Q: A phenylalanine on one of the target's helices lies where the binder's first and third helices both touch down. What are the two proteins?

A: The target is an ImmA/IrrE family metallo-endopeptidase from Bacillus, possibly just one domain, and its partner is a 70-residue helical minibinder. All structures and binding outcomes here are computed, not measured.

Q: Then I take these as the starting sequences.

Target: MNIFIVQHEKRTCMTEICGVYVISIDSRSDPFQQRCELAHELWYILIEGGNNAVMPHQWKQYQEYKANYFSYHFCIPTFMLKNLNLPADQNKAALLVADIFKVTCEFAKRRLGLYYNKIKYH

Binder: MKEVIKDLLDIQKKAKKAAGDDSPEAKEWIEMLEEIAEVDDDEEFAKKLVKLAKKVFKYIKEEDDEADDQ

Here is the predicted structure of the unmutated complex.
Amino acid sequence: MNIFIVQHEKRTCMTEICGVYVISIDSRSDPFQQRCELAHELWYILIEGGNNAVMPHQWKQYQEYKANYFSYHFCIPTFMLKNLNLPADQNKAALLVADIFKVTCEFAKRRLGLYYNKIKYH
Amino acid sequence: MKEVIKDLLDIQKKAKKAAGDDSPEAKEWIEMLEEIAEVDDDEEFAKKLVKLAKKVFKYIKEEDDEADDQ
Repeated sequence: MNIFIVQHEKRTCMTEICGVYVISIDSRSDPFQQRCELAHELWYILIEGGNNAVMPHQWKQYQEYKANYFSYHFCIPTFMLKNLNLPADQNKAALLVADIFKVTCEFAKRRLGLYYNKIKYH
Repeated sequence: MKEVIKDLLDIQKKAKKAAGDDSPEAKEWIEMLEEIAEVDDDEEFAKKLVKLAKKVFKYIKEEDDEADDQ
């Protein structure tokens, strides 16, 4: 699999040409958005080359959900969370994680929800 | 694109330091990011980046499988 990754002042996209994947990340986006967009495109590469244009609509929605799930873990790996002294208050924990990992508070809150859900059942 | 990885590397190094995390997983993660940040060849950069993504996918799968055992 041949993959080329570029940055452009245009909308983030991915294209396959003759078995070569080209990822284009919008350089106008803030750094957090660029990290998320990279993770998103990497997910589509992992699932057999990531050309969303040929997928059924319902399959595309499911893969988009999984791409978001992947990006939460890519930006904030579980092993990076487990040793942090997180406040018990969910909002304070989200603010700390957002500051440490340079993501939005909403992104951090969703990531922590996934994290606490899993450690609660281990 | 290297700027995105260097940004991520800086963040993850600071997070590891803040947690005092000496786990093998954290060390390997940082090493992989450092390797990617040093690559000048676009094809090698992309290969290492896919390797990083596969690592994340493996962690997610292992974590989800452990949760299902509960």

With that binder as the parent sequence, what does D7N do?

A: Predicted binding stays about the same, so the parent is kept. Asp7, in the binder's first helix, forms a salt bridge with target Arg35. Asparagine still rests against that arginine and hydrogen-bonds to it, which suggests the negative charge is dispensable.

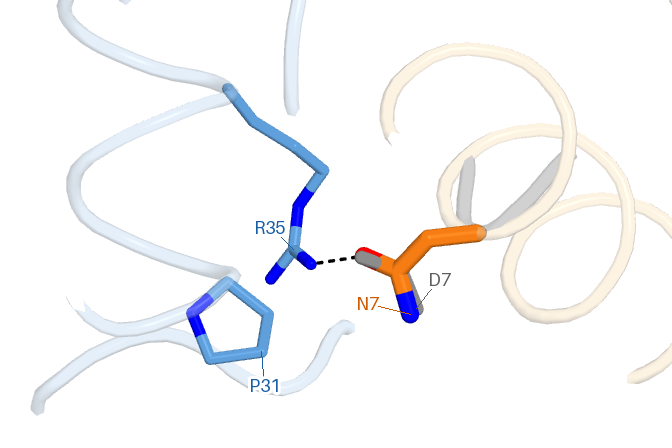
D7N is shown near target Pro31 and Arg35, with the old side chain gray, the new one orange and target residues blue. Here and below, any dashes link polar atoms that lie close in one sampled model; the text counts only contacts that most of the models share.

Q: What about D68L?

A: It is predicted to improve binding, and this variant becomes the parent sequence. Asp68, in the binder's tail, has no lasting contact, whereas leucine settles against target Trp43, Lys66 and Tyr69. Two aromatic rings and a lysine's hydrocarbon stem plausibly suit a nonpolar side chain better than a carboxylate. The neighbors engage too: binder Ala67 meets target Tyr69, and the backbone of binder Asp69 hydrogen-bonds to target Lys66.

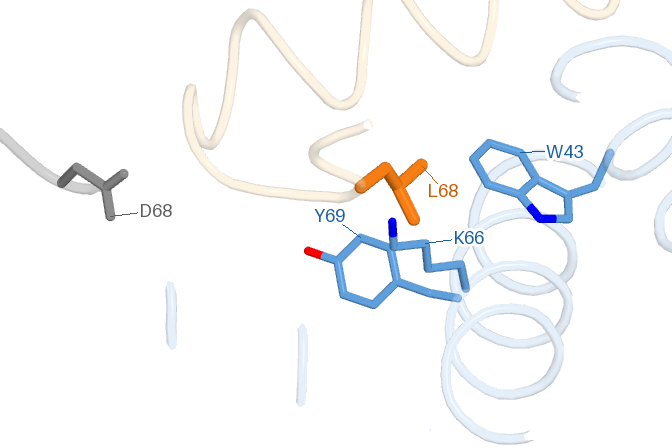
D68L is shown with target Trp43, Lys66 and Tyr69, the old binder laid onto the new pose.

Q: And V39A?

A: The prediction hardly moves, and the parent stays. Neither valine nor alanine at this binder loop position keeps contact with the target.

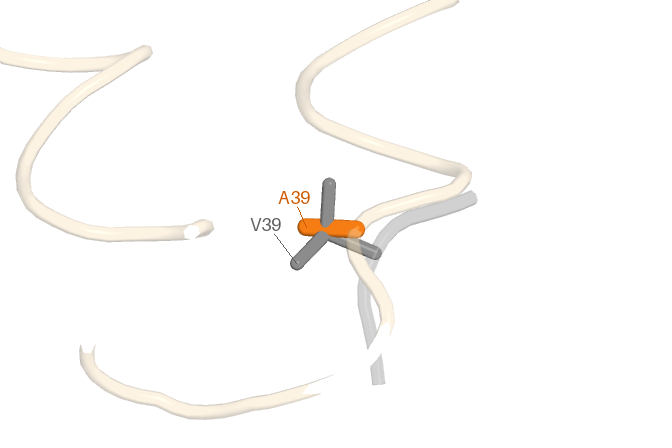
V39A is shown with no target residue near enough to draw.

Q: How does Q70N fare?

A: There is no clear predicted gain or loss, so it is not kept. The binder's terminal Gln70 only grazes target Ile47, Trp59, Gln63 and Lys66. Asn70 makes a backbone hydrogen bond to that lysine, but a bond at a presumably mobile chain end may be worth little.

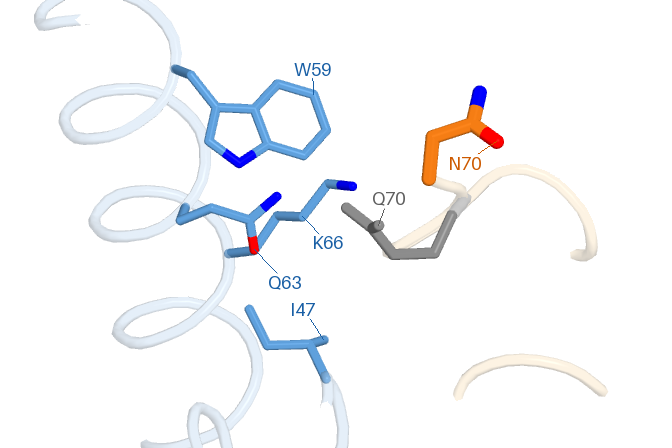
Q70N is shown with target Ile47, Trp59, Gln63 and Lys66.

Q: What happens with L49Y?

A: This change is predicted to impair binding and is dropped. Leu49, in the binder's third helix, lies against target Ile5. Tyrosine also reaches target Leu38, Leu42 and Phe74, but binder Val4 loses target Leu38 and binder Asp7 loses its packing on target Arg35. The larger, hydroxyl-tipped ring may crowd this nonpolar patch and nudge the first helix away.

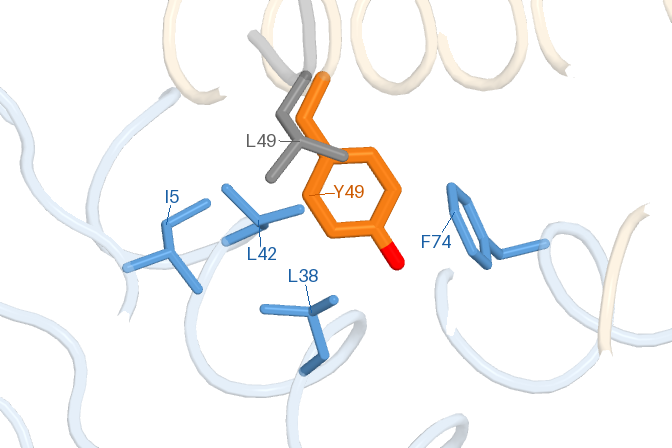
L49Y is shown with target Ile5, Leu38, Leu42 and Phe74.

Q: What does A46N bring?

A: Predicted binding is level with the parent, which stays. Ala46, in the binder's third helix, touches Ile3 on a target strand. Asparagine instead hydrogen-bonds to the backbone of target Tyr21, apparently an even trade.

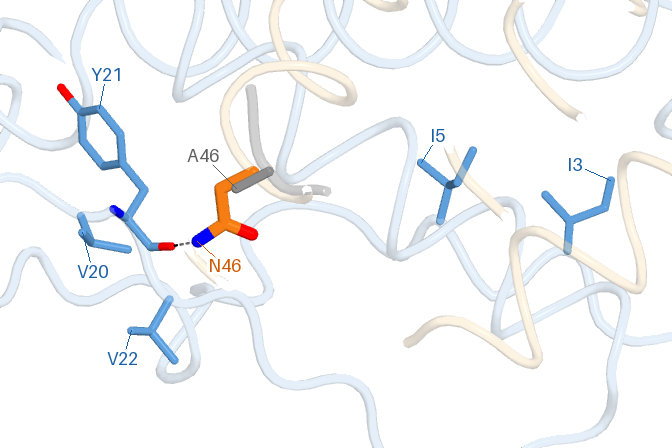
A46N is shown with target Ile3, Ile5, Val20, Tyr21 and Val22.

Q: What about E63D together with L68Q?

A: The pair gives a predicted loss and is discarded. At the end of the binder's third helix, Asp63 preserves the hydrogen bond and packing that Glu63 has with target Thr78. Polar Gln68, however, gives up leucine's hold on target Trp43, Lys66 and Tyr69. That is the likelier cause, although the changes are not separated.

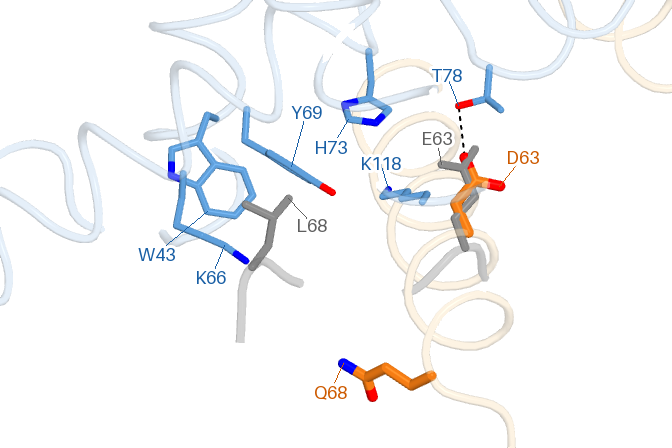
E63D and L68Q are shown with target Trp43, Lys66, Tyr69, His73, Thr78 and Lys118.

Q: And A67I?

A: It leaves predicted binding much as it is, so alanine remains. Both side chains at this tail position lean on target Tyr69, and isoleucine's extra bulk finds no new partner.

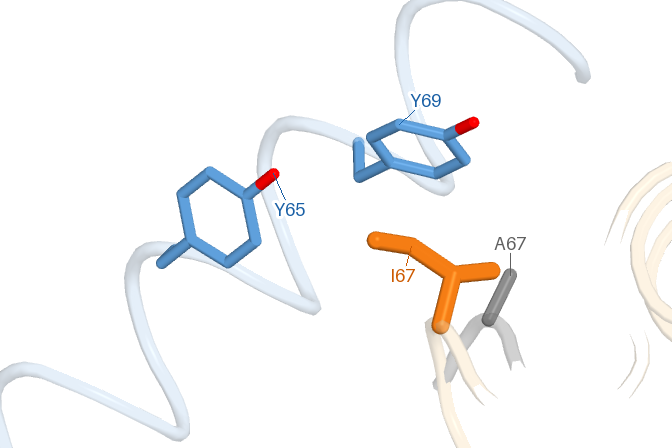
A67I is shown with target Tyr65 and Tyr69.

Q: How do I5L and A15L do together?

A: They are predicted to impair binding, and neither is kept. Both sit in the binder's first helix. Position 5 loses its faint touch on target Leu38, while Leu15 extends alanine's contact with target Phe101 to Met80 and Ile100. Binder Asp7 and Asp10 gain salt bridges to target Lys102, but binder Val4 and Leu8 part from target Leu38 and Phe74. The helix may be shifting at a net cost, though neither change can be singled out.

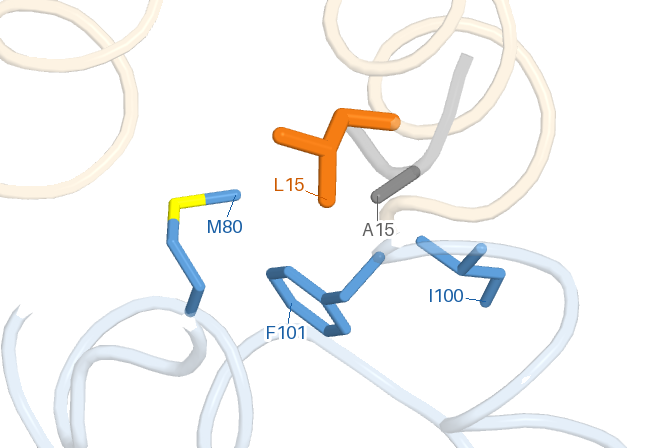
A15L is shown with target Met80, Ile100 and Phe101.

Q: What comes of D64E?

A: A predicted loss, so aspartate stays. Asp64, just past the binder's third helix, packs against target Lys118 and forms a salt bridge with it. Glutamate has the same charge but only brushes that lysine and target Tyr69, and binder Leu68 slips off target Trp43. Binder Glu63 takes over the salt bridge without making up the difference, so the carboxylate's placement seems to matter.

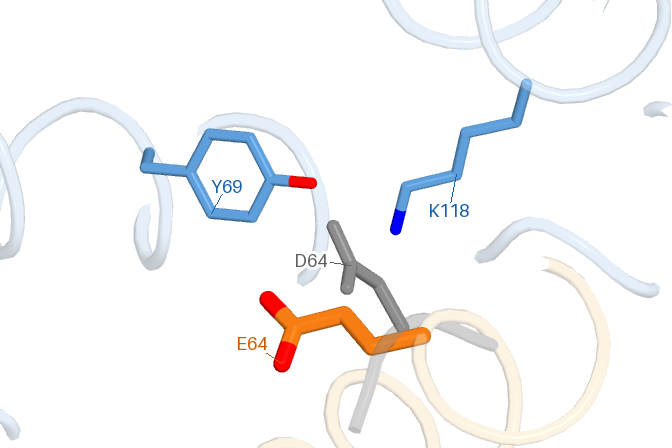
D64E is shown with target Tyr69 and Lys118.

Q: And A67V?

A: Predicted binding is essentially unchanged, as is the parent. Valine at this binder position rests on target Tyr69 just as alanine and isoleucine do, so alanine appears to be enough.

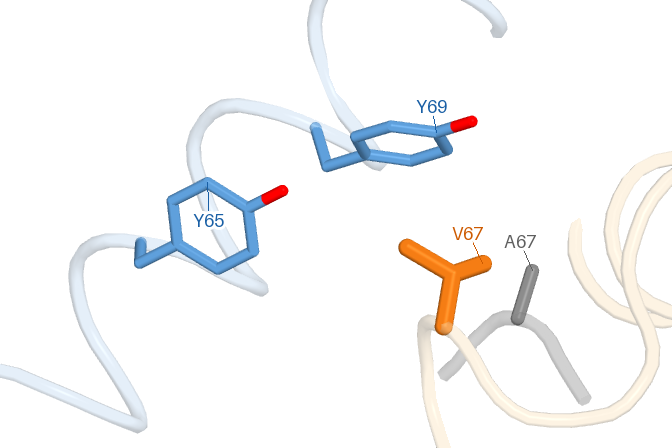
A67V is shown with target Tyr65 and Tyr69.

Q: What about A15N with L68K?

A: That variant is predicted to impair binding and is set aside. Binder Asn15 trades alanine's contact with target Phe101 for packing and a hydrogen bond to the backbone of target Ile100. Binder Lys68 abandons target Trp43, Lys66 and Tyr69, perhaps repelled by the target's lysine. Either change could contribute, but the pattern echoes glutamine at 68.

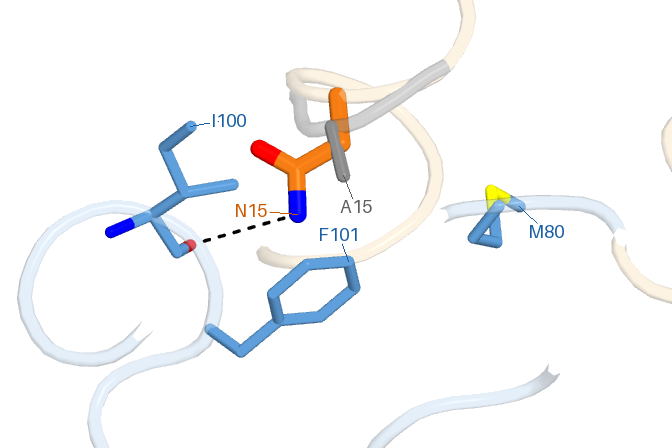
A15N is shown with target Met80, Ile100 and Phe101.

Q: What does E63L do?

A: It is neutral in the prediction and is not adopted. Binder Leu63 still lies against target Thr78 but cannot form glutamate's hydrogen bond. That bond seems to add little, or nonpolar contact replaces it.

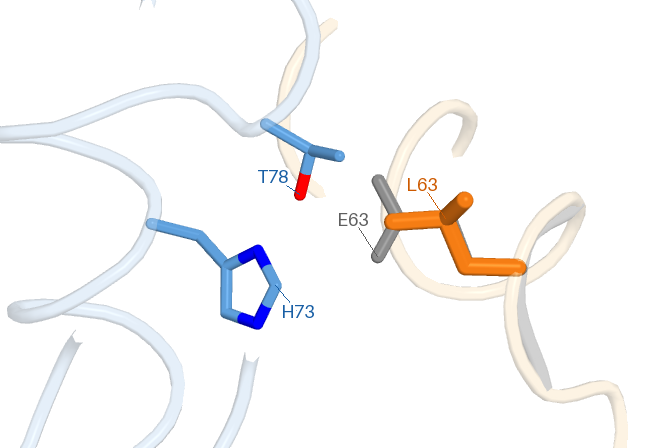
E63L is shown with target His73 and Thr78.

Q: How about I30V with A46S?

A: Together they make no real difference to predicted binding, and the parent holds. Shortening Ile30, in the binder's second helix, removes a marginal touch on target Met80, which binder Lys16 and Trp29 also leave. Binder Ser46 keeps alanine's contact with target Ile3 and adds a hydrogen bond to its backbone. The effects may be small or may cancel.

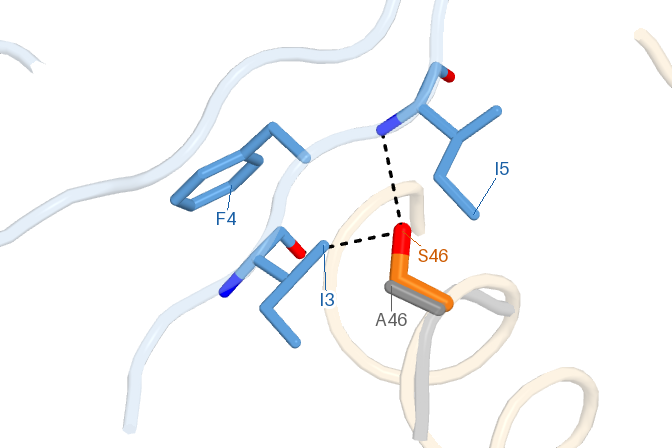
A46S is shown with target Ile3, Phe4 and Ile5.

Q: And D64A?

A: The result is a predicted loss, and Asp64 is retained. Alanine at this binder position loses both the salt bridge and the packing with target Lys118. A new backbone hydrogen bond from binder Glu63 to that lysine does not compensate. Taken with D64E, this suggests that both aspartate's charge and its short reach count.

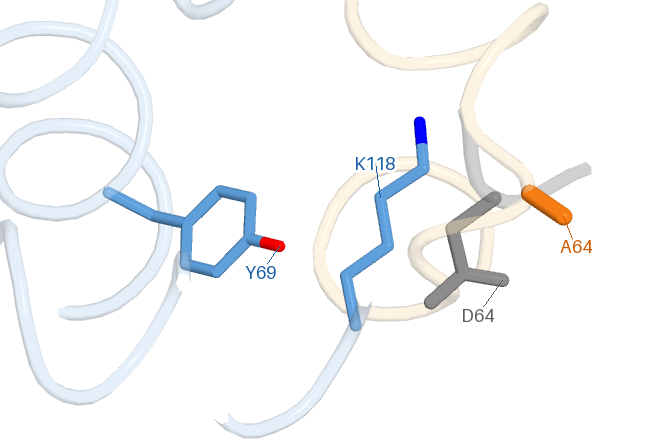
D64A is shown with target Tyr69 and Lys118.

Q: What happens with I5V?

A: Binding is predicted to hold steady, so the parent carries on. Binder Ile5 scarcely reaches target Leu38, and valine has no lasting contact, so there is little to lose.

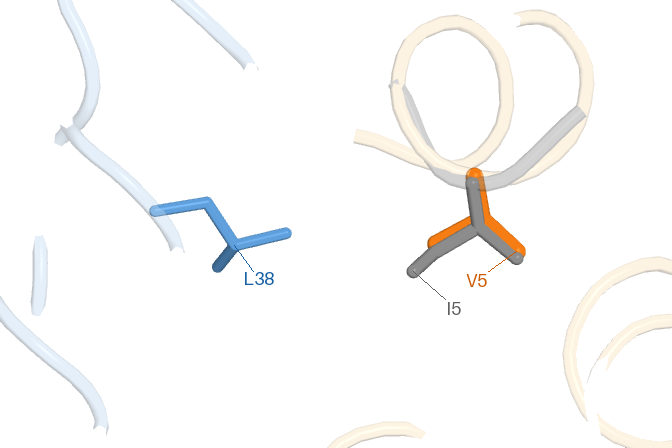
I5V is shown with target Leu38.

Q: What about D7Q with I60L?

A: This combination is predicted to impair binding and is not kept. Binder Gln7 replaces the salt bridge and packing on target Arg35 with a hydrogen bond. In the binder's third helix, Leu60 keeps target Phe70 and His73 but misses Tyr69, which isoleucine reaches. Since D7N is tolerated, the altered branching at 60 is a reasonable suspect, but no variant isolates it.

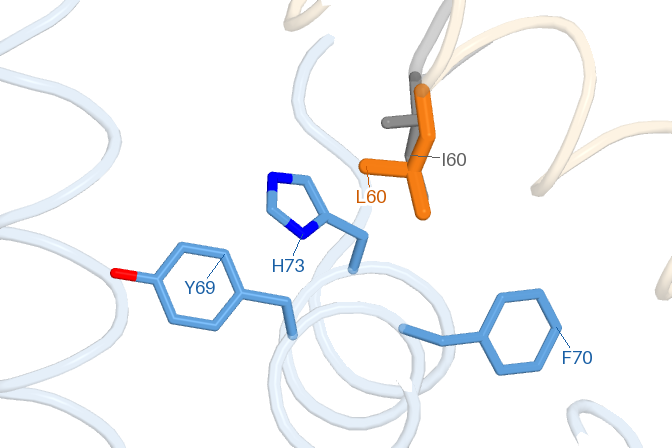
I60L is shown with target Tyr69, Phe70 and His73.

Q: And L8Y with Q12M?

A: They bring a predicted gain, and this variant becomes the parent sequence. In the binder's first helix, Tyr8 keeps leucine's contacts with target Arg35 and Phe74 and adds a hydrogen bond to that phenylalanine's backbone. Binder Met12 gives up glutamine's hydrogen bond to the backbone of target Cys75, keeps target Phe101, and adds target Pro77 and Met80, a nonpolar hollow that should suit its flexible chain. These contacts seem to outweigh the packing that binder Val4 and Asp7 lose on target Arg35, but the credit belongs to the pair.

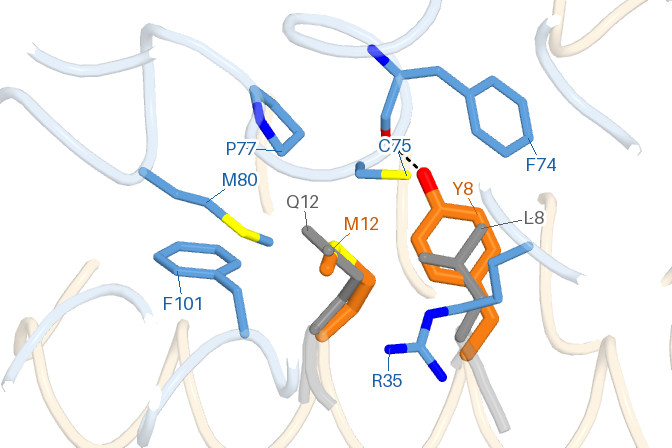
L8Y and Q12M are shown with target Arg35, Phe74, Cys75, Pro77, Met80 and Phe101.

Q: Which design comes out best overall?

A: The one carrying L8Y, Q12M and D68L. It shows a large predicted gain over the start, and its interface is modelled with confidence.

Its sequence is: MKEVIKDYLDIMKKAKKAAGDDSPEAKEWIEMLEEIAEVDDDEEFAKKLVKLAKKVFKYIKEEDDEALDQ

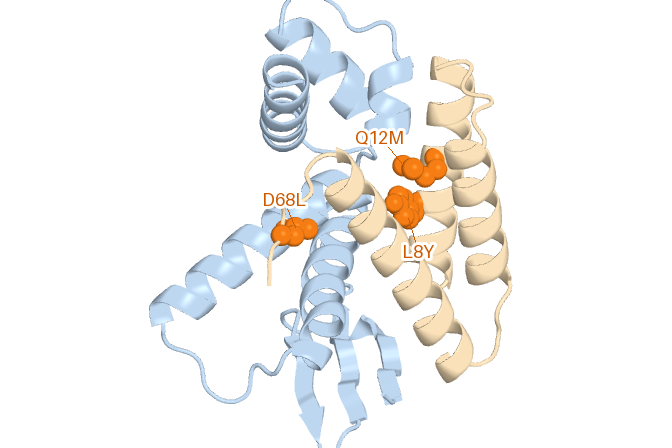
The whole final complex is shown with the target pale blue, the binder pale orange and the side chains that differ from the start as orange spheres.

Q: So what does this target want from a binder?

A: The predictions favor a largely nonpolar face with a few well-placed polar groups. Binder Leu49, Leu52, Ala53, Val56 and Ile60 cover the stretch from target Leu38 and Leu42 to Phe70 and Phe74, while binder Trp29 lies on target Pro77 and Phe79. In the first helix, they favor tyrosine at 8, which both packs and hydrogen-bonds at target Phe74, paired with methionine at 12 beside target Pro77, Met80 and Phe101. In the tail, they favor aspartate at 64 for target Lys118 and leucine at 68 for target Trp43, Lys66 and Tyr69.

They disfavor tyrosine at binder position 49, glutamate or alanine at 64, and polar or charged side chains at 68. Larger residues at 15 and leucine at 60 also warrant caution, although they appear only in combinations. Binder positions 39, 46, 63, 67 and 70 tolerate the single changes tried, and an added hydrogen bond or more bulk does not by itself bring a predicted gain.